Nanobody variants against a TfoX C-terminal domain-containing protein

A lysine stands out on a helical face of this TfoX C-terminal domain-containing protein, its charged tip and long hydrocarbon stem set among a mix of polar and nonpolar neighbours. All structures and binding outcomes here are computational predictions, and none comes from an assay.

Target sequence: MGELSKLPNIGKIVEEQLNQVGIYTEEQLARLGSRQAWLKIQSIDSSACINRLMGLEGAIRKIKKTELPEDVKKELKEFYQEHKLPFY

Starting nanobody sequence: QVQLVESGGALVQPGGSLRLSCAASGFISDFEYDRWYRQAPGKEREWVAGIIDDNNIAKYEDSVKGRFTISRDDARNTVYLQMNSLKPEDTAVYYCAKVSALNPYRFKTYWGQGTQVTVSS

Modelled complex:
């Protein structure tokens, strides 16, 4: 388990995906933000869903994704709807 | 301030090939995610392919996999869509789009004007 899997909402699989797209540290993740990180993950995993995006934002904030403020969840859902790709 | 210009659309017979180009000009951020969309008459615009900047990882809609290839030429600031084994159902106006991060919270999608591809015998 690497540095990223110590964060909330990030397990082994998500850490591996972040590493595949060049994100290895908490500082990198925080600097890029959940939206850019999620777009990178979607480029290798078309099943990346809204929960993955919320999980990344929670990880940056050091909270569970369920504890995200409602306005933040709304903004993330809008971003997801605008940028999601067909799911196969 | 990014401008995108598509070119390469043409009339071609079934089974033929075309290469579309999307030339970008203006200021471009450190994060770029290039996509191709298409819109047939009377239908909604649909995503076709995408390529993300760091690893040139490409992804395709199922109906074009194995026939279309998206690529990037950073020296020319141009994105390509190589379309092989074209079918009548590929007939559409093709649009390139570039998703850029203005900051971690603000993203902007820039669109080209479109280029017509017609596949007809």
């Amino acid at each position: 388990m690497g540095e990223l899997s110590k964060l909330p909402n990030i397990g082994k699989i998500v850490e591996e995906q972040l590493n595949q797209v060049g994100i290895y540290t908490e500082e990198q993740l925080a600097r890029l933000g959940s939206r850019q990180a999620w777009l990178k993950i979607q480029s290798i995993d078309s099943s990346a869903c809204i929960n993955r995006l919320m999980g990344l934002e929670g990880a940056i904030r050091k909270i569970k994704k369920t504890e995200l403020p409602e306005d933040v969840k709304k903004e993330l859902k809008e971003f997801y709807q605008e940028h999601k790709l067909p799911f196969y | 301030q990014v401008q995108l210009v598509e070119s390469g659309g043409a009339l071609v017979q079934p089974g033929g090939s075309l290469r579309l180009s999307c030339a970008a000009s203006g200021f471009i951020s450190d994060f770029e995610y290039d996509r191709w969309y298409r819109q047939a008459p009377g239908k909604e615009r649909e995503w076709v392919a995408g390529i993300i900047d760091d690893n040139n990882i490409a992804k395709y809609e199922d109906s074009v996999k194995g026939r279309f290839t998206i690529s990037r030429d950073d020296a020319r600031n141009t994105v390509y869509l190589q379309m092989n084994s074209l079918k009548p159902e590929d007939t559409a106006v093709y649009y390139c789009a570039k998703v850029s991060a203005l900051n971690p919270y603000r993203f902007k999608t820039y669109w080209g004007q479109g280029t017509q591809v017609t596949v007809s015998s």

Numbering runs sequentially along each chain, with no antibody scheme, making that lysine K40. The starting nanobody meets the site with its three binding loops, CDR1 to CDR3, and framework residue W47. Each round makes one mutation in the reference, the best design so far.

What is the binding outcome of F to V at position 107? Predicted binding is impaired. In CDR3, F107 rests against target R35, Q36, L39 and F79, whereas valine reaches only R35 and F79. The binder gains hydrogen bonds elsewhere, to target Q42 and E82, but its D53 loses a salt bridge to K40. Valine seems too small to replace the ring, and the start remains the reference.

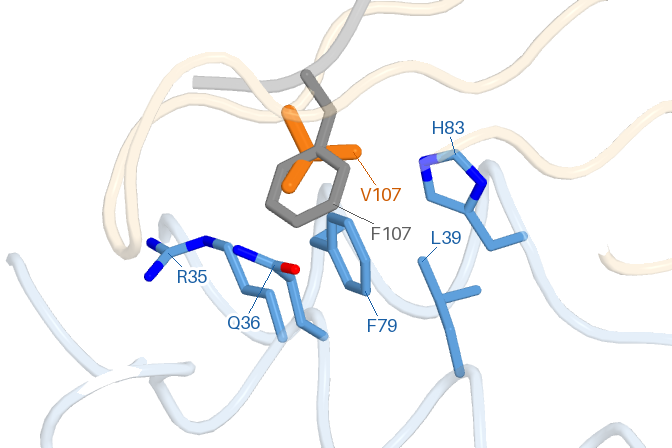
F to V at position 107, with the old side chain gray, the new one orange, and target R35, Q36, L39 and F79 blue. In every panel, a dashed line is a polar contact in that particular model; a bond that most other predictions lack is treated as absent in the text.

Does the nanobody bind better with V to I at position 99? Yes, the prediction is better, and this becomes the reference. Both side chains sit against target H83 from CDR3, so isoleucine's extra carbon may simply fill the space more snugly. Binder R35 also gains contact with target L85, and binder E61 with target Y88.

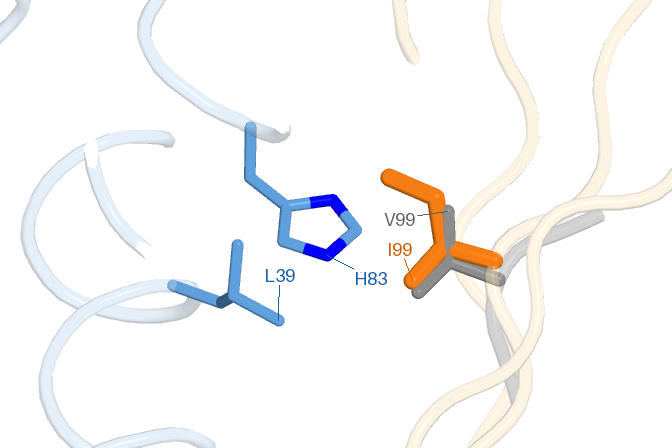
V to I at position 99, beside target L39 and H83.

Is D to N at position 53 a favourable change? It is predicted to be neutral, so the reference stands. In CDR2, D53 forms a salt bridge with target K40, while uncharged asparagine finds no lasting partner. Binder contacts with target L39 and Y88, from I52 and E61, also lapse. This particular charge pair apparently contributes little.

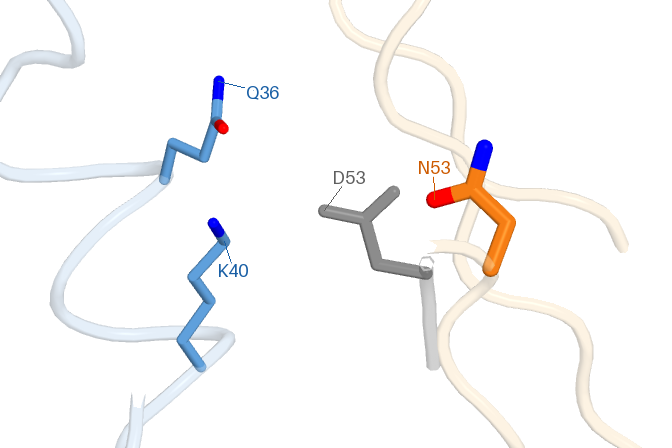
D to N at position 53, near target Q36 and K40.

What's the verdict on I to V at position 57? Unfavourable, with weaker predicted binding. This CDR2 isoleucine lies against target S43 and I44, but valine only grazes S43, and binder I52 slips off target L39. The extra carbon probably supplies the reach to nonpolar I44, so I57 stays.

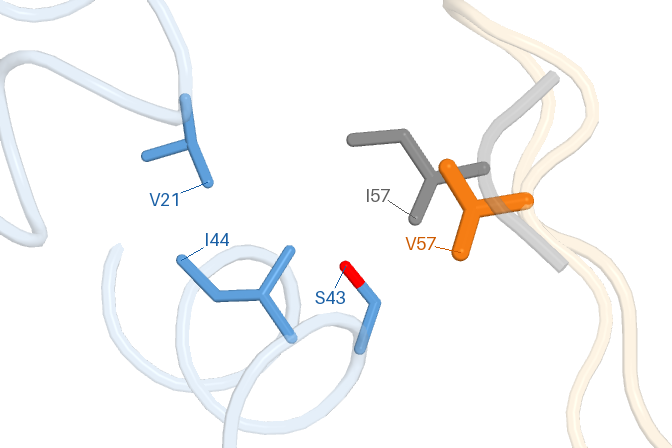
I to V at position 57, with target V21, S43 and I44.

What would you expect F to M at position 107 to do to binding? Weaken it, according to the prediction. Methionine keeps the ring's contacts with target R35, Q36 and F79 but misses L39, and a new contact between binder A101 and target Q36 does not compensate. As with valine, a nonpolar side chain without the broad ring seems insufficient.

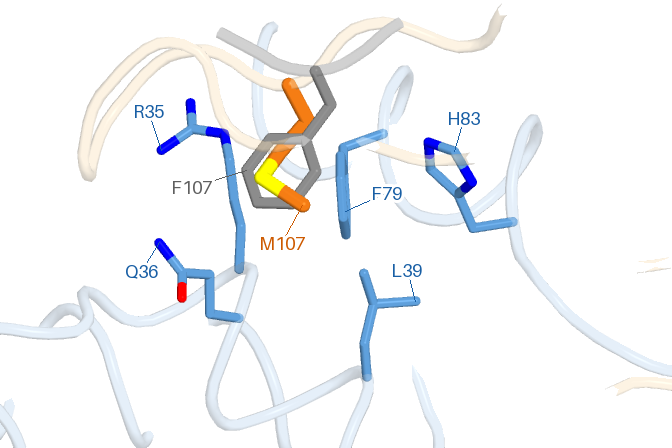
F to M at position 107, among target R35, Q36, L39 and F79.

After F to L at position 31, does the nanobody bind more or less tightly? Far less tightly, as modelled. F31 in CDR1 spans target Q36, L39 and K40, while leucine meets only Q36. Binder A101 picks up Q36, but I52 loses target L39 and D53 loses its salt bridge. The ring's breadth may both cover the helix and steady CDR2.

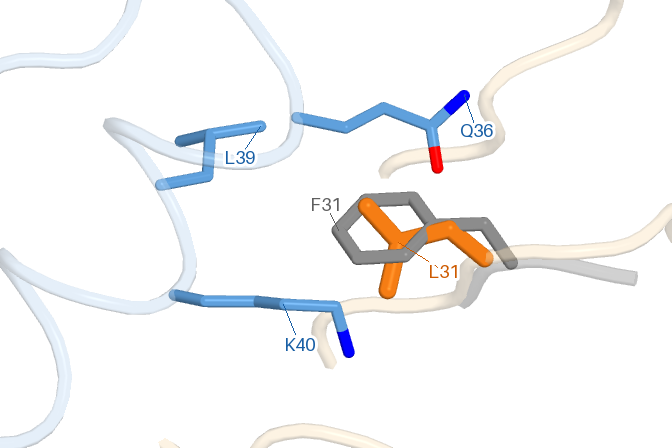
F to L at position 31, beside target Q36, L39 and K40.

How does binding fare with F to D at position 107? It is predicted to be severely impaired. The variant cannot be placed reliably on the target, so its contacts are unknown. Although target R35 offers a positive charge nearby, a short carboxylate plausibly suits L39 and F79 poorly. The reference keeps F107.

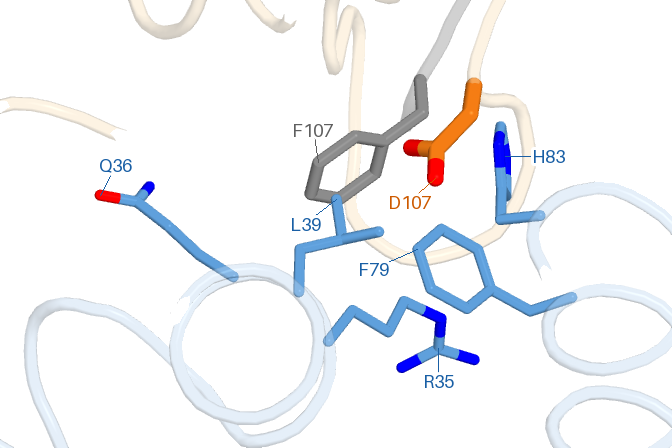
F to D at position 107, overlaid on the reference pose, with target R35, Q36, L39 and F79.

Does N to I at position 55 make a better binder? Yes, computed binding improves, and the mutation joins I99 in the reference. Asparagine in this CDR2 position only brushes target V21, whereas isoleucine settles against V21 and K40, presumably using the lysine's hydrocarbon stem. That appears to outweigh binder I52 leaving target L39 and D53 giving up its salt bridge.

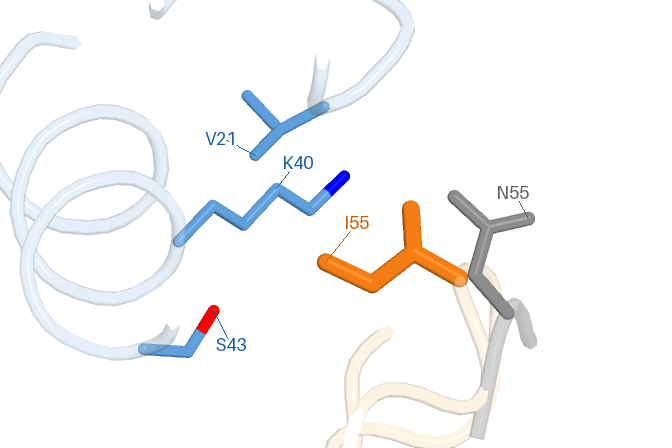
N to I at position 55, near target V21, K40 and S43.

Could F to E at position 31 be called favourable? No, it is strongly unfavourable in the prediction. Glutamate keeps target Q36 and forms a salt bridge with K40, but abandons L39. Binder Y33 and A101 gain contacts with Q36, while I55 comes away from K40. Together with the leucine result, this suggests that the ring's coverage matters more than added polar bonds.

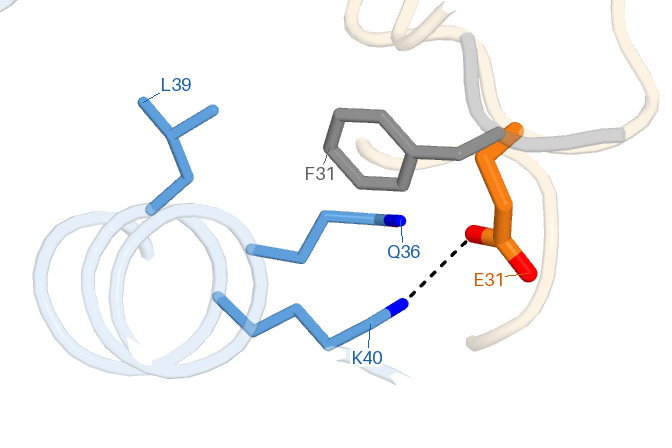
F to E at position 31, with target Q36, L39 and K40.

What's the verdict on D to Y at position 54? Unfavourable, with much weaker modelled binding. In the current reference, D54 of CDR2 holds the salt bridge to target K40. Tyrosine makes no stable contact, and binder I55 also loses K40. Lost charge, added bulk or both could be responsible.

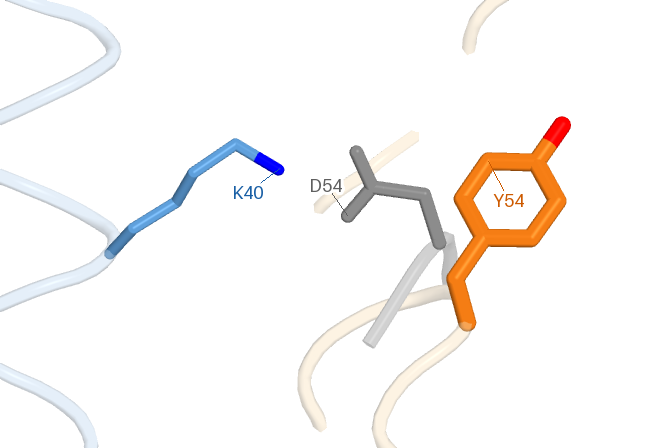
D to Y at position 54, beside target K40.

What should I to Q at position 99 do to binding strength? It is expected to weaken it greatly. I99 lies against target H83, but the glutamine variant yields no trustworthy bound arrangement to inspect. Since valine serves and isoleucine does better, the position probably prefers a branched nonpolar side chain.

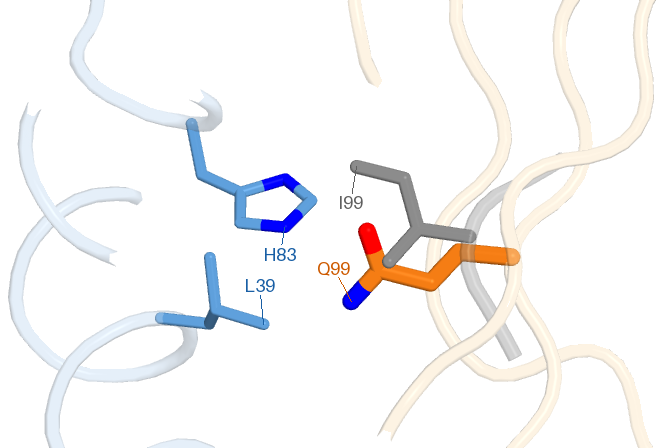
I to Q at position 99, overlaid on the reference pose, with target L39 and H83.

After R to L at position 35, is the nanobody's hold tighter or looser? Much looser, by prediction. The binder's R35, in CDR1, hydrogen bonds to the backbone of target H83 and leans on L85. The leucine variant's placement is uncertain, but its shorter side chain cannot donate that bond, which is a likely cause.

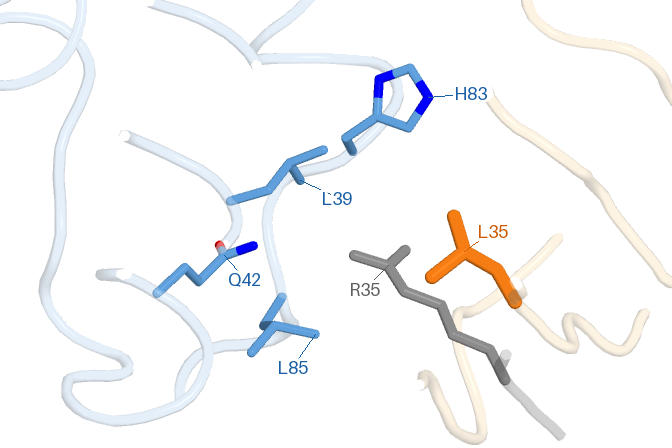
R to L at binder position 35, near target L39, Q42, H83 and L85.

How would you characterise the outcome of T to S at position 109? Computed binding is impaired. Both residues only skim target E82 and H83 from CDR3, so the contacts do not explain why losing a methyl group hurts. T109 stays.

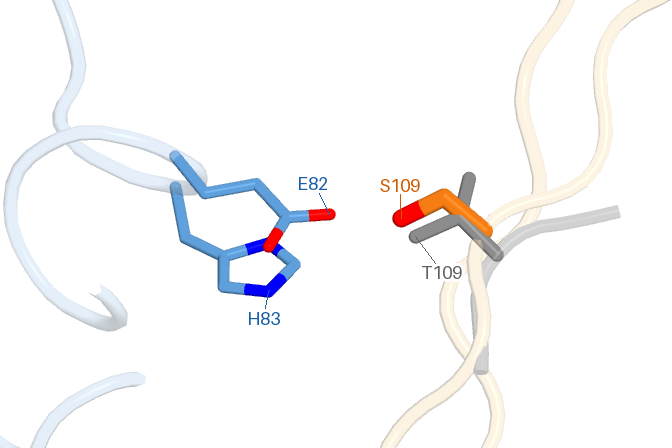
T to S at position 109, with target E82 and H83.

Does the nanobody bind better with I to Q at position 52? No, it is predicted to bind far worse. I52 in CDR2 presses against target K40 and S43, and glutamine keeps only K40. Binder I55 also loses target V21 and K40, and I57 loses target I44, suggesting that I52 supports the whole nonpolar face of its loop.

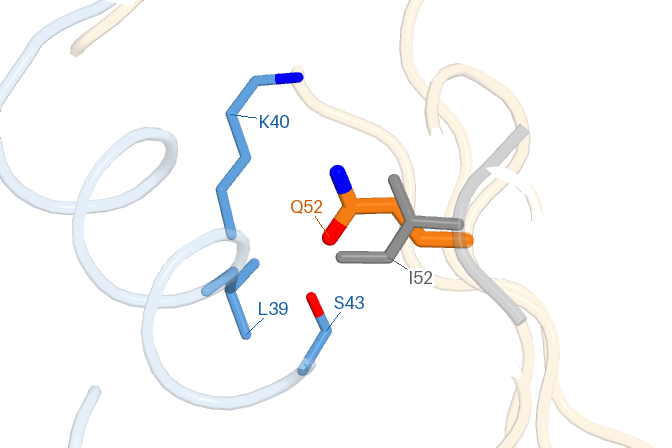
I to Q at position 52, beside target L39, K40 and S43.

Is K to S at position 59 favourable for binding? Yes, it is predicted to be, and it is carried into the reference. The CDR2 lysine lies along target S43 and S46, while serine scarcely reaches S43. No new contact accounts for the gain, though removing a long, charged side chain may lower the cost of shedding water at the interface.

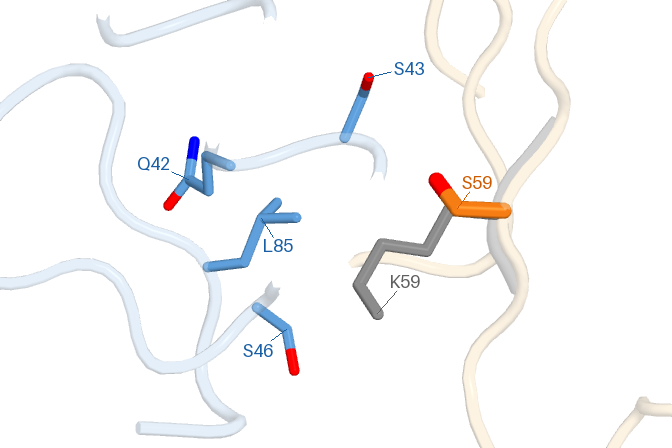
K to S at position 59, near target Q42, S43, S46 and L85.

What's the verdict on I to L at position 55? Unfavourable, as predicted binding weakens. Leucine keeps target V21 but loses K40. The two side chains are the same size, so where they branch probably decides whether both partners are reached.

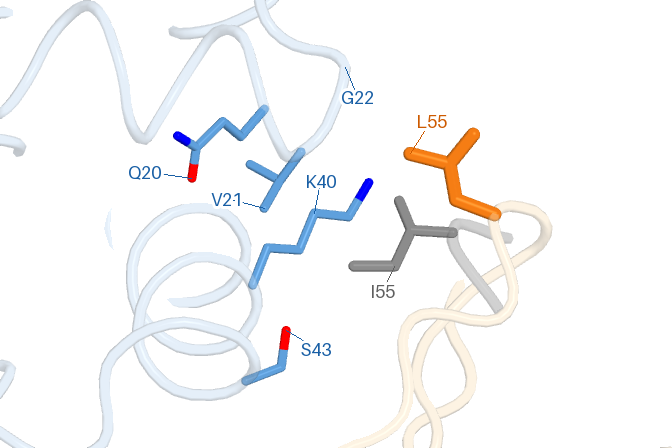
I to L at position 55, with target V21, G22 and K40.

What would you expect from I to W at position 55? Weaker binding, in the model. Tryptophan lies against target V21 and G22 and hydrogen bonds to the V21 backbone, while binder I52 regains target L39 and D53 its salt bridge. Yet like leucine and asparagine, it misses K40, which may be why isoleucine outranks them all. I55 stays.

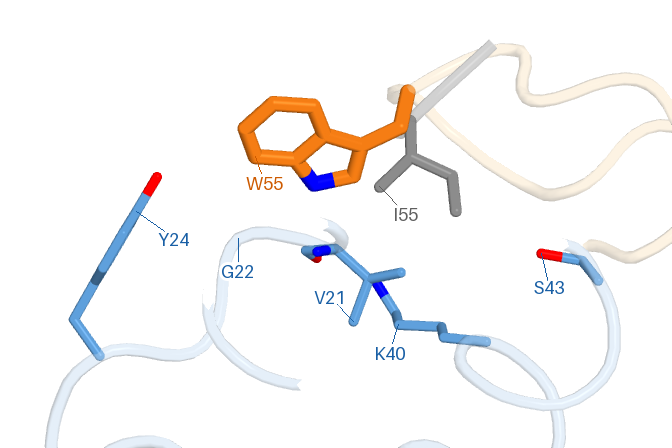
I to W at position 55, among target V21, G22, Y24 and K40.

The best design overall combines V to I at position 99, N to I at position 55 and K to S at position 59. It is predicted to bind far better than the start, with a confidently modelled interface.

Final sequence: QVQLVESGGALVQPGGSLRLSCAASGFISDFEYDRWYRQAPGKEREWVAGIIDDINIASYEDSVKGRFTISRDDARNTVYLQMNSLKPEDTAVYYCAKISALNPYRFKTYWGQGTQVTVSS

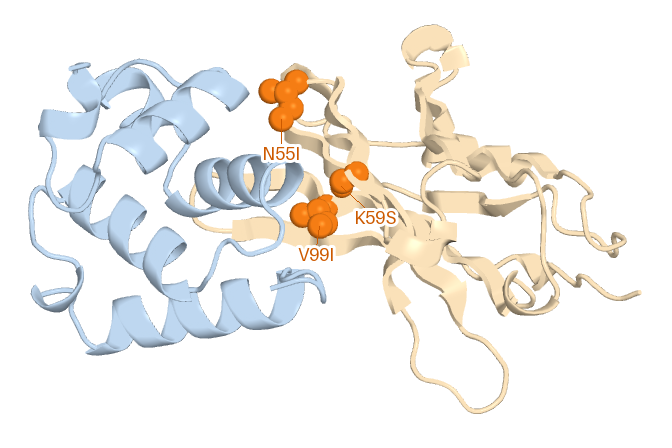
The final complex, with the target pale blue, the binder pale orange, and the side chains that differ from the start as orange spheres.

For this target, the predictions favour phenylalanine at binder positions 31 and 107, covering the helix around target Q36 and L39. They favour isoleucines at 52, 55 and 57 against target V21, K40 and I44, with aspartate at 54 pairing with the lysine's charge. Around target H83, they prefer isoleucine at 99, arginine at 35 for its backbone hydrogen bond, and threonine over serine at 109. Binder Y33 and W47 also sit in the interface but are untested, and serine does better than lysine at 59.

The changes to avoid are shrinking or charging either ring, putting glutamine at 52 or 99, shortening 57, reshaping 55, and giving up the binder's R35 or D54. An added hydrogen bond or salt bridge does not improve predicted binding here when it comes at the expense of close nonpolar fit.